Biochemist: The target is a Rhodobacterales protein annotated as a Tat (twin-arginine translocation) pathway signal sequence: MPRFRFAFLAVPLVLSAQIACAQQSDTGGHIAVELNAAESSAEACTLSFMITNGMKTPVDKLVYEVALFDKAGQVSRLTLFDFGTLPPERPRVRQFAVPQISCDDLGRVLFNGASTCEGDGIAPDACETGLRPSSRADIEVLG

The starting design is an 83-residue minibinder: GMTLEEIIEEFERFAREHLLSYEELEELLRELRERGLDAKAIDAYERFLEDGYSSTPPDQRERFLRRFQKILLVYLRMRRLRQ

Predicted structure:
């Protein structure tokens, strides 16, 4: 019999710790991040995002780790996108110029986790679990 | 043995709920190579795993592995485009 080469940890762990995840945190809304445009210049690919804090409280500082993949699937950049302060429910536009890359060379954009997610009453994981990525450009955005 | 597609599907299923260890990710990359997945890409991901893990402080290695696992999932999805 072929063995599975993945170690199946017996996951005996009942989700009893999940009750702590049900503690009051403001995760009732989403953080919607839409790649609205991708524009190449001679020196950079500029990615324009529309971001909406769908939570009821402000996010005082939001920084995501972002992986940029080329069309072959290689990571060409791993960087931080600082979205700054996000008032509740107000869409904001944030732009990031990625130097020495043409937008035609990008295959995917991955929001790979929140490096910073700060705000009064915001659980530390809220920006990661509430992330809803989308794209209007030819580059798919994942998270 | 499992086909390439079966390995990718099993990894995707497992990764939704669980984090693979360094050794399990290393083994996954070896299995993907053996099934003929893009050898240059796999070589790059093997180096990324090894260099990233060894240069990450021990108390942050679990976070590194989680981030690496997510990146690898995206790569595999990009390679498994359905007709």
């Amino acid at each position: 019999m072929p063995r599975f080469r993945f170690a199946f940890l017996a996951v005996p762990l009942v989700l009893s710790a999940q009750i702590a995840c049900a503690q009051q945190s403001d995760t009732g809304g989403h953080i919607a991040v839409e790649l609205n445009a991708a524009e190449s210049s001679a020196e950079a690919c500029t990615l324009s995002f529309m971001i909406t804090n769908g939570m009821k409280t402000p996010v005082d500082k939001l920084v995501y780790e972002v992986a940029l993949f080329d069309k072959a699937g290689q990571v060409s950049r791993l960087t931080l996108f600082d979205f700054g302060t996000l008032p509740p429910e107000r869409p904001r536009v944030r732009q990031f110029a990625v130097p020495q890359i043409s937008c035609d060379d990008l295959g995917r954009v991955l929001f790979n986790g929140a490096s910073t997610c700060e705000g009064d009453g915001i659980a530390p994981d809220a920006c990661e679990t509430g992330l809803r990525p989308s794209s209007r450009a030819d580059i798919e955005v994942l998270g | 043995g499992m086909t390439l597609e079966e390995i990718i599907e099993e990894f995707e299923r497992f990764a939704r709920e669980h984090l693979l260890s360094y050794e399990e990710l290393e083994e996954l990359l070896r299995e993907l190579r053996e099934r003929g997945l893009d050898a240059k890409a796999i070589d790059a991901y093997e180096r990324f795993l090894e260099d990233g893990y060894s240069s990450t402080p021990p108390d942050q290695r679990e976070r590194f592995l989680r981030r690496f696992q997510k990146i690898l999932l995206v790569y595999l999805r990009m390679r498994r485009l359905r007709q």

How does it sit?

Structural biologist: Every structure and binding outcome here is computed, not measured. The binder's helix 4 lies across the target's strands, with Ile71, Val74 and Met78 around target Phe69, and Arg67 forming a salt bridge to target Glu65. Binder Tyr45 and Tyr75 meet target Gly73 in a loop, while binder Glu10, Phe14 and Leu20 rest against target Phe6 or Phe8.

Biochemist: The first variant carries M2E, E10I, E27S and R67L. Binder Met2 and Glu27 have no steady contact, Glu10 touches target Phe6 and Phe8, and Arg67 bonds to target Glu65 and Asn112. Tighter or looser?

Structural biologist: Far looser in the prediction, with no reliable placement, so we keep the starting design. Leucine cannot form arginine's salt bridge, a plausible cause, though the replacements are not separated.

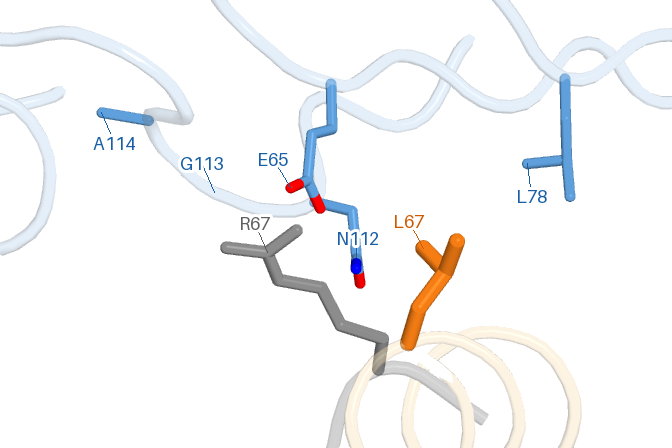
R67L near target Glu65 and Asn112, with the old side chain gray, the new one orange and target residues blue. Dashes in these pictures mark polar contacts in a single prediction; a bond that most other predictions lack is treated as absent in the text.

Biochemist: Say what E24F and M78Q do. Binder Glu24 is free of the target, while Met78 nestles among target Phe69, Lys71, Gly73, Gly107 and Arg108.

Structural biologist: They loosen the predicted interaction and are dropped. The binding position becomes uncertain. A polar amide may suit the spot beside target Phe69 less than methionine does.

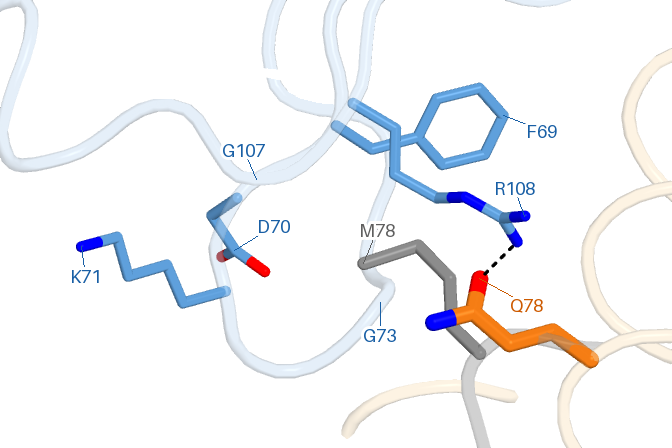
M78Q among target Phe69, Lys71, Gly73, Gly107 and Arg108.

Biochemist: Next come M2I, F14Y, L20K and Y45D. Binder Met2 is free, Phe14 and Leu20 touch target Phe8 and Phe6 respectively, and Tyr45 hydrogen-bonds to target Gly73's backbone. A colleague expects poorer binding. True?

Structural biologist: Yes, far poorer as modelled, without a dependable pose, so the starting design stays. Charges replacing a leucine and a tyrosine at the interface could explain it.

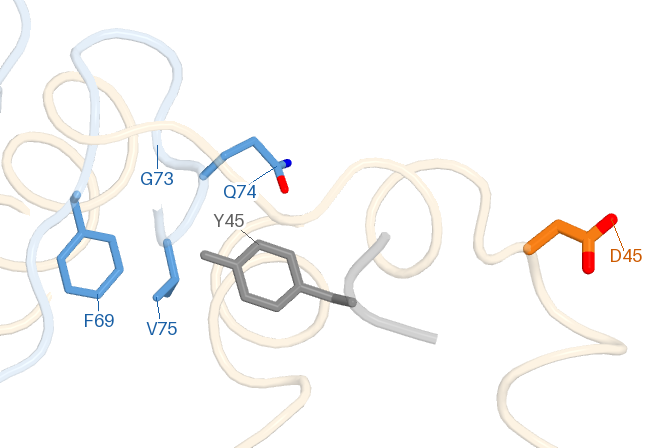
Y45D near target Gly73, Gln74 and Val75, with the variant laid onto the earlier design's pose.

Biochemist: Imagine only A41L and A44H. Both alanines, in the binder's helix 3, just graze target Gln74. How would affinity compare?

Structural biologist: Predicted affinity is much higher, making this the best design so far. Both new side chains press against target Gln74, and His44 hydrogen-bonds to target Val75's backbone. Binder Phe48 also gains that valine, though Met78 loses target Lys71. The larger residues probably fill space the alanines leave empty.

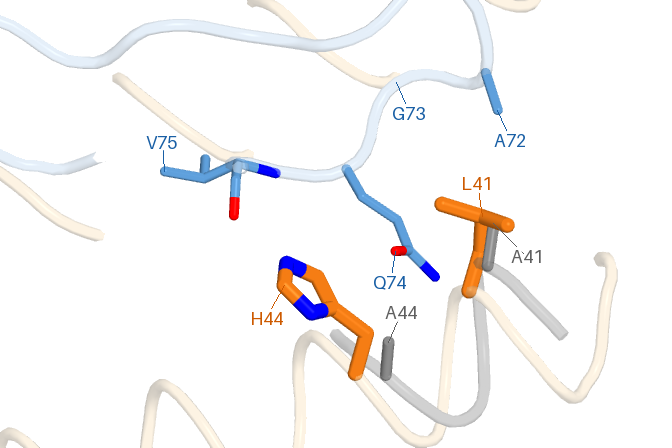
A41L and A44H beside the target stretch from Ala72 to Val75.

Biochemist: On that new background, take L81F. Binder Leu81, late in helix 4, brushes target Arg108. Tighter or looser?

Structural biologist: Neither; computed affinity is about the same, so leucine stays. Phenylalanine also only skims the arginine, so the ring seems to add little.

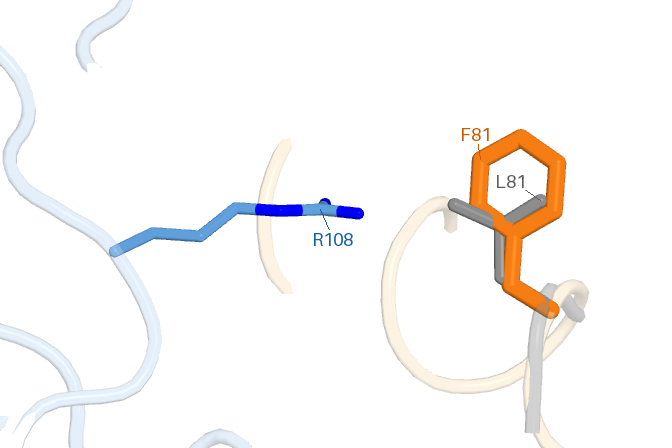
L81F beside target Arg108.

Biochemist: What do L20F, E31Y, R67W and K70I do? Binder Leu20 touches target Phe6, Glu31 bonds to target Arg3's backbone, Arg67 holds target Glu65, Asn112 and Ala114, and Lys70 meets target Leu110 and Gly143.

Structural biologist: They greatly loosen the modelled interaction and are discarded. No convincing pose emerges. Losing Arg67 again accompanies a large drop, suggesting its charge and hydrogen bonds matter, but the other replacements could contribute.

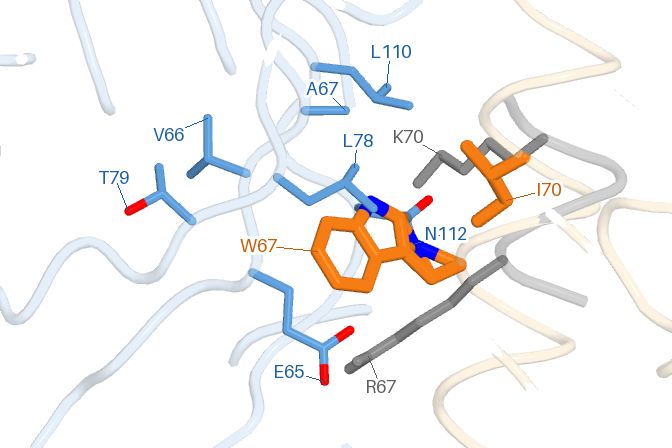
R67W and K70I near target Glu65, Leu110 and Asn112.

Biochemist: Now Y75A. Binder Tyr75, in helix 4, leans on target Gly73. Is my colleague right to expect poorer binding?

Structural biologist: No, it is predicted to bind much more strongly and becomes the best design so far. Ala75 hardly reaches target Phe69 and Gly73, but binder Leu41 gains target Gly73, and Tyr45 gains target Gln74 and a hydrogen bond to Val75's backbone. Binder Arg67 loses some packing against target Glu65. I infer that the bulky ring keeps helix 3 from settling against the loop.

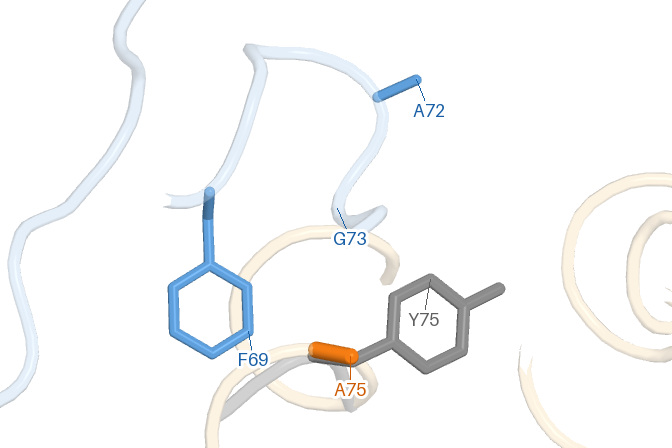
Y75A near target Phe69, Ala72 and Gly73.

Biochemist: Suppose we add H44F, Y45H, F48M and R63K. Binder His44 and Tyr45 bond to the target loop's backbone, Phe48 covers target Val75 and Leu78, and Arg63 grazes target Ala114 and Ser115. How does affinity compare?

Structural biologist: It is predicted to be lower, so none is kept. Phe44 touches target Val75, but its side chain cannot hydrogen-bond, and His45, Met48 and Lys63 make no lasting contact. Binder Leu41 loses target Gly73, while Arg82 gains target Ala72. Helix 3's weakened grip is the likely cause.

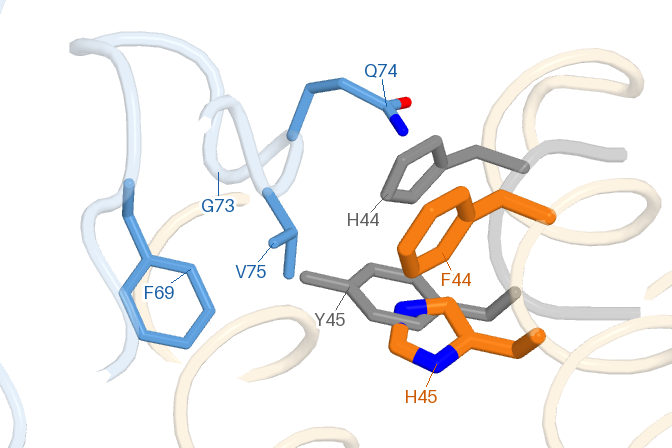
Y45H and H44F near target Gly73, Gln74 and Val75.

Biochemist: Consider K40R, L41M, I71L and R82L. Binder Lys40 grazes target Gln74, Leu41 rests on target Gly73 and Gln74, Ile71 contacts target Ala67, Phe69 and Asn112, and Arg82 bonds to target Lys71's backbone. Tighter or looser?

Structural biologist: Much looser by prediction, and set aside. Arg40 stays marginal, Met41 only skims the loop, and Leu82 loses the hydrogen bond. Leu71 trades target Ala67 for Val75, and binder Phe48 loses target Leu78. Several small misfits may add up.

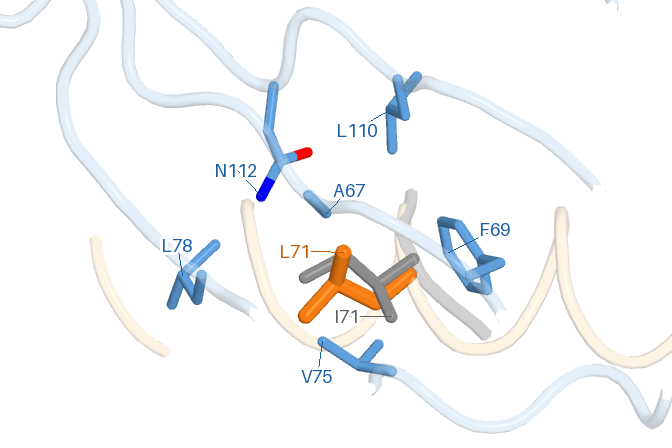
I71L among target Ala67, Phe69, Val75 and Asn112.

Biochemist: Say what K40R does alongside K70L, L81E and R82M. Binder Lys40 and Leu81 brush target Gln74 and Arg108 respectively, Lys70 meets target Leu110 and Gly143, and Arg82 holds target Lys71.

Structural biologist: Nothing notable; the predicted interaction holds, and the best design so far stands. Glu81 forms a salt bridge with target Arg108 but sits near the like charge of target Glu140. Met82 touches target Ala72, Arg40 and Leu70 make only glancing contact, and binder His44 loses packing against target Val75. Gains and losses may cancel.

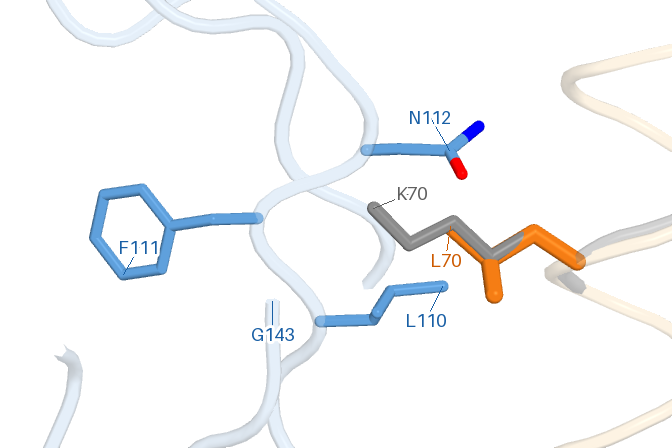
K70L near target Leu110, Asn112 and Gly143.

Biochemist: Then I42V, L76V, R79Q and L81E. Of these binder residues, only Leu81 reaches the target, lightly, at Arg108. My colleague suspects weaker binding. Your opinion?

Structural biologist: No, modelled binding is stronger, and all four enter the best design so far. Glu81 pairs with target Arg108, Gln79 brushes target Ala72, and neither valine makes steady contact. The salt bridge may help, but it also appears in the previous variant without a net gain.

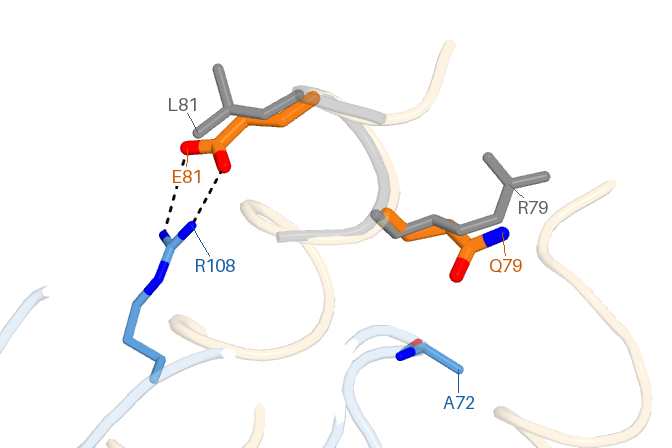
L81E and R79Q near target Arg108 and Ala72, with the old binder laid onto the new pose.

Biochemist: Imagine that design with E24D, E27Q, L41K and R82H. Binder Glu24 is free, Glu27 touches target Arg5, Leu41 covers target Gly73 and Gln74, and Arg82 grazes target Lys71 and Ala72. What happens to affinity?

Structural biologist: Computed affinity falls, so these are left behind. Asp24 stays free and Gln27 loses target Arg5. Lys41 and His82 bond to the backbones of target Ala72 and Lys71 respectively, but Lys41 gives up target Gln74. The new hydrogen bonds apparently do not repay the lost packing.

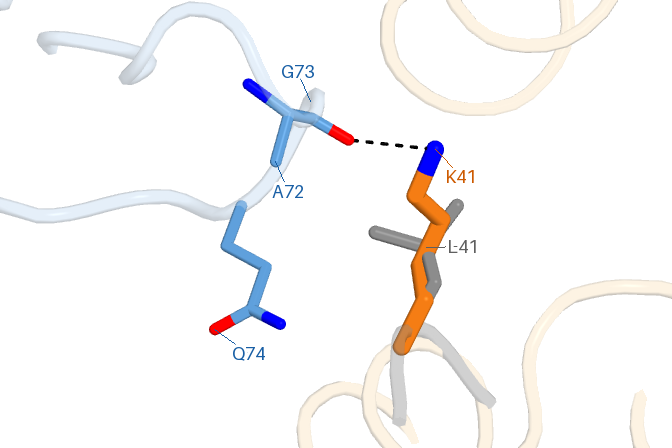
L41K beside target Ala72, Gly73 and Gln74.

Biochemist: And L41A alone, removing the binder leucine that lies against target Gly73 and Gln74? Tighter or looser?

Structural biologist: Looser in the prediction, so Leu41 stays. Alanine scarcely reaches target Gln74, and although binder Gln79 gains a bond to target Ala72's backbone, that seems insufficient. This isolates position 41, where leucine's fit against the loop appears to matter.

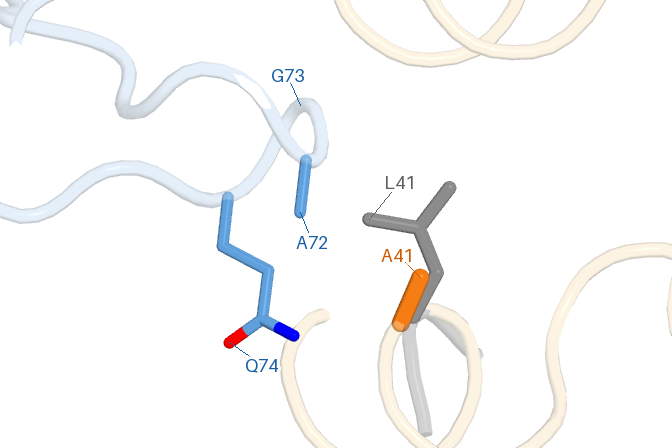
L41A beside target Ala72, Gly73 and Gln74.

Biochemist: What do E27D, E34L, I71M and E81M do? Binder Glu27 touches target Arg5, Glu34 is free, Ile71 contacts target Ala67, Phe69 and Asn112, and Glu81 pairs with target Arg108.

Structural biologist: The modelled interaction changes little, and they are not adopted. Met71 keeps target Ala67 and Phe69, exchanging Asn112 for Val75. Asp27 grazes target Arg3, Leu34 stays free, and Met81 loses the salt bridge, which therefore seems dispensable here. Binder Arg67 regains packing against target Glu65, while Tyr45 loses its bond to target Val75.

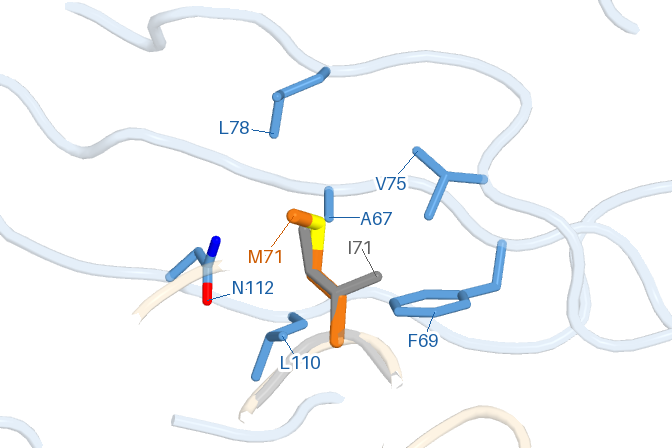
I71M among target Ala67, Phe69, Val75 and Asn112.

Biochemist: Take A39P, in the binder's helix 3, where Ala39 has no steady target contact. Does it bind more poorly, as my colleague thinks?

Structural biologist: No, predicted binding is comparable, and alanine stays. Proline makes no contact either, and is probably tolerated because it falls near the start of the helix.

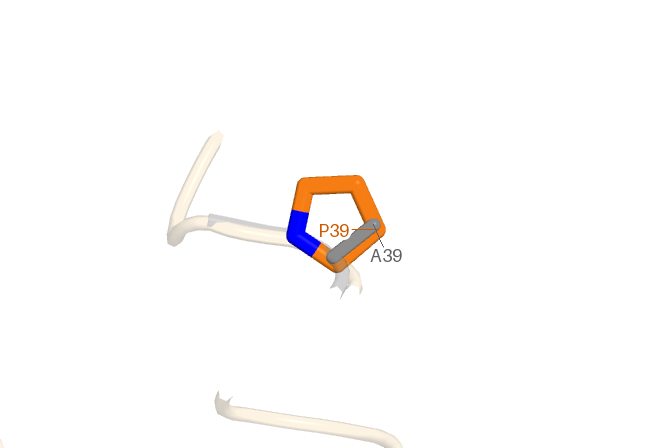
A39P, with no target residue close enough to be drawn.

Biochemist: Picture M2F, E10P, F48N and R82E. Binder Met2 is free, Glu10 touches target Phe8, Phe48 covers target Val75 and Leu78, and Arg82 grazes target Lys71 and Ala72. How would affinity compare?

Structural biologist: It is expected to be lower, so these are dropped. Phe2, Pro10 and Asn48 make no steady contact, Glu82 skims target Lys71, and binder Gln79 bonds to target Ala72's backbone. Losing the ring at 48 may cost hydrophobic contact, and proline may disturb helix 1.

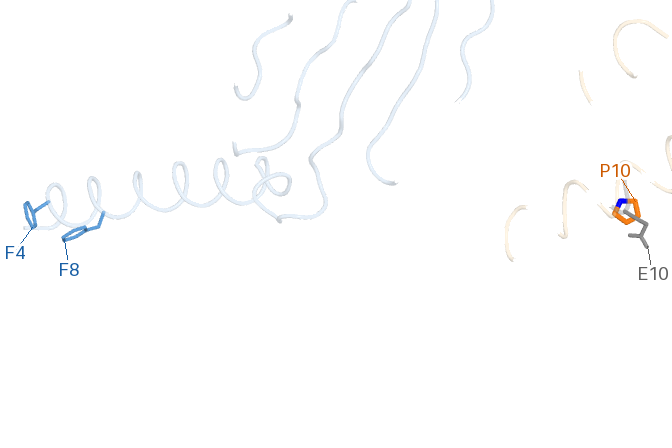
E10P near target Phe4 and Phe8.

Biochemist: Which design is best overall?

Structural biologist: The one carrying A41L, I42V, A44H, Y75A, L76V, R79Q and L81E, predicted to bind far better than the start, with a confidently modelled interface: GMTLEEIIEEFERFAREHLLSYEELEELLRELRERGLDAKLVDHYERFLEDGYSSTPPDQRERFLRRFQKILLVAVRMQRERQ

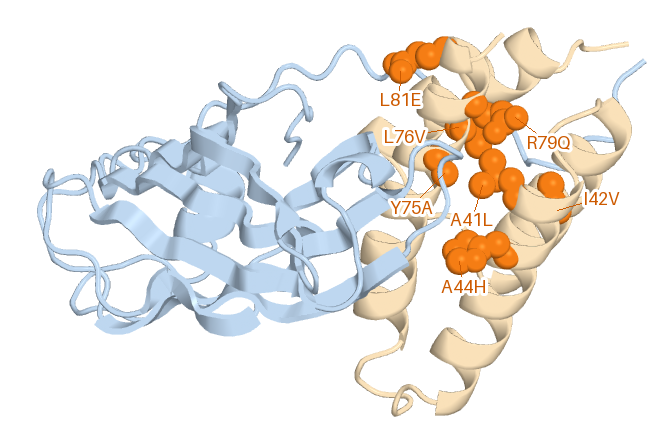
The final complex, with the target pale blue, the binder pale orange and side chains that differ from the start as orange spheres.

Biochemist: So what does this target want from a binder?

Structural biologist: The predictions favor hydrophobic side chains at binder positions 71, 74 and 78 around target Phe69, with Arg67 engaging target Glu65 and Asn112. Against target Gly73 to Val75, they favor leucine at 41, the hydrogen-bonding rings of His44 and Tyr45, and Phe48, which also reaches target Leu78. A small residue at 75 seems to let that face close. Binder Glu10, Phe14, Glu27 and Leu28 hold the target's N-terminal stretch, while Glu81's salt bridge looks optional.

The clearest things to avoid are tyrosine at 75 and alanine at 41, each compared on its own. Variants that replace Arg67, Tyr45 or Phe48, or make 78 polar, also fare worse in the predictions, though always alongside other replacements.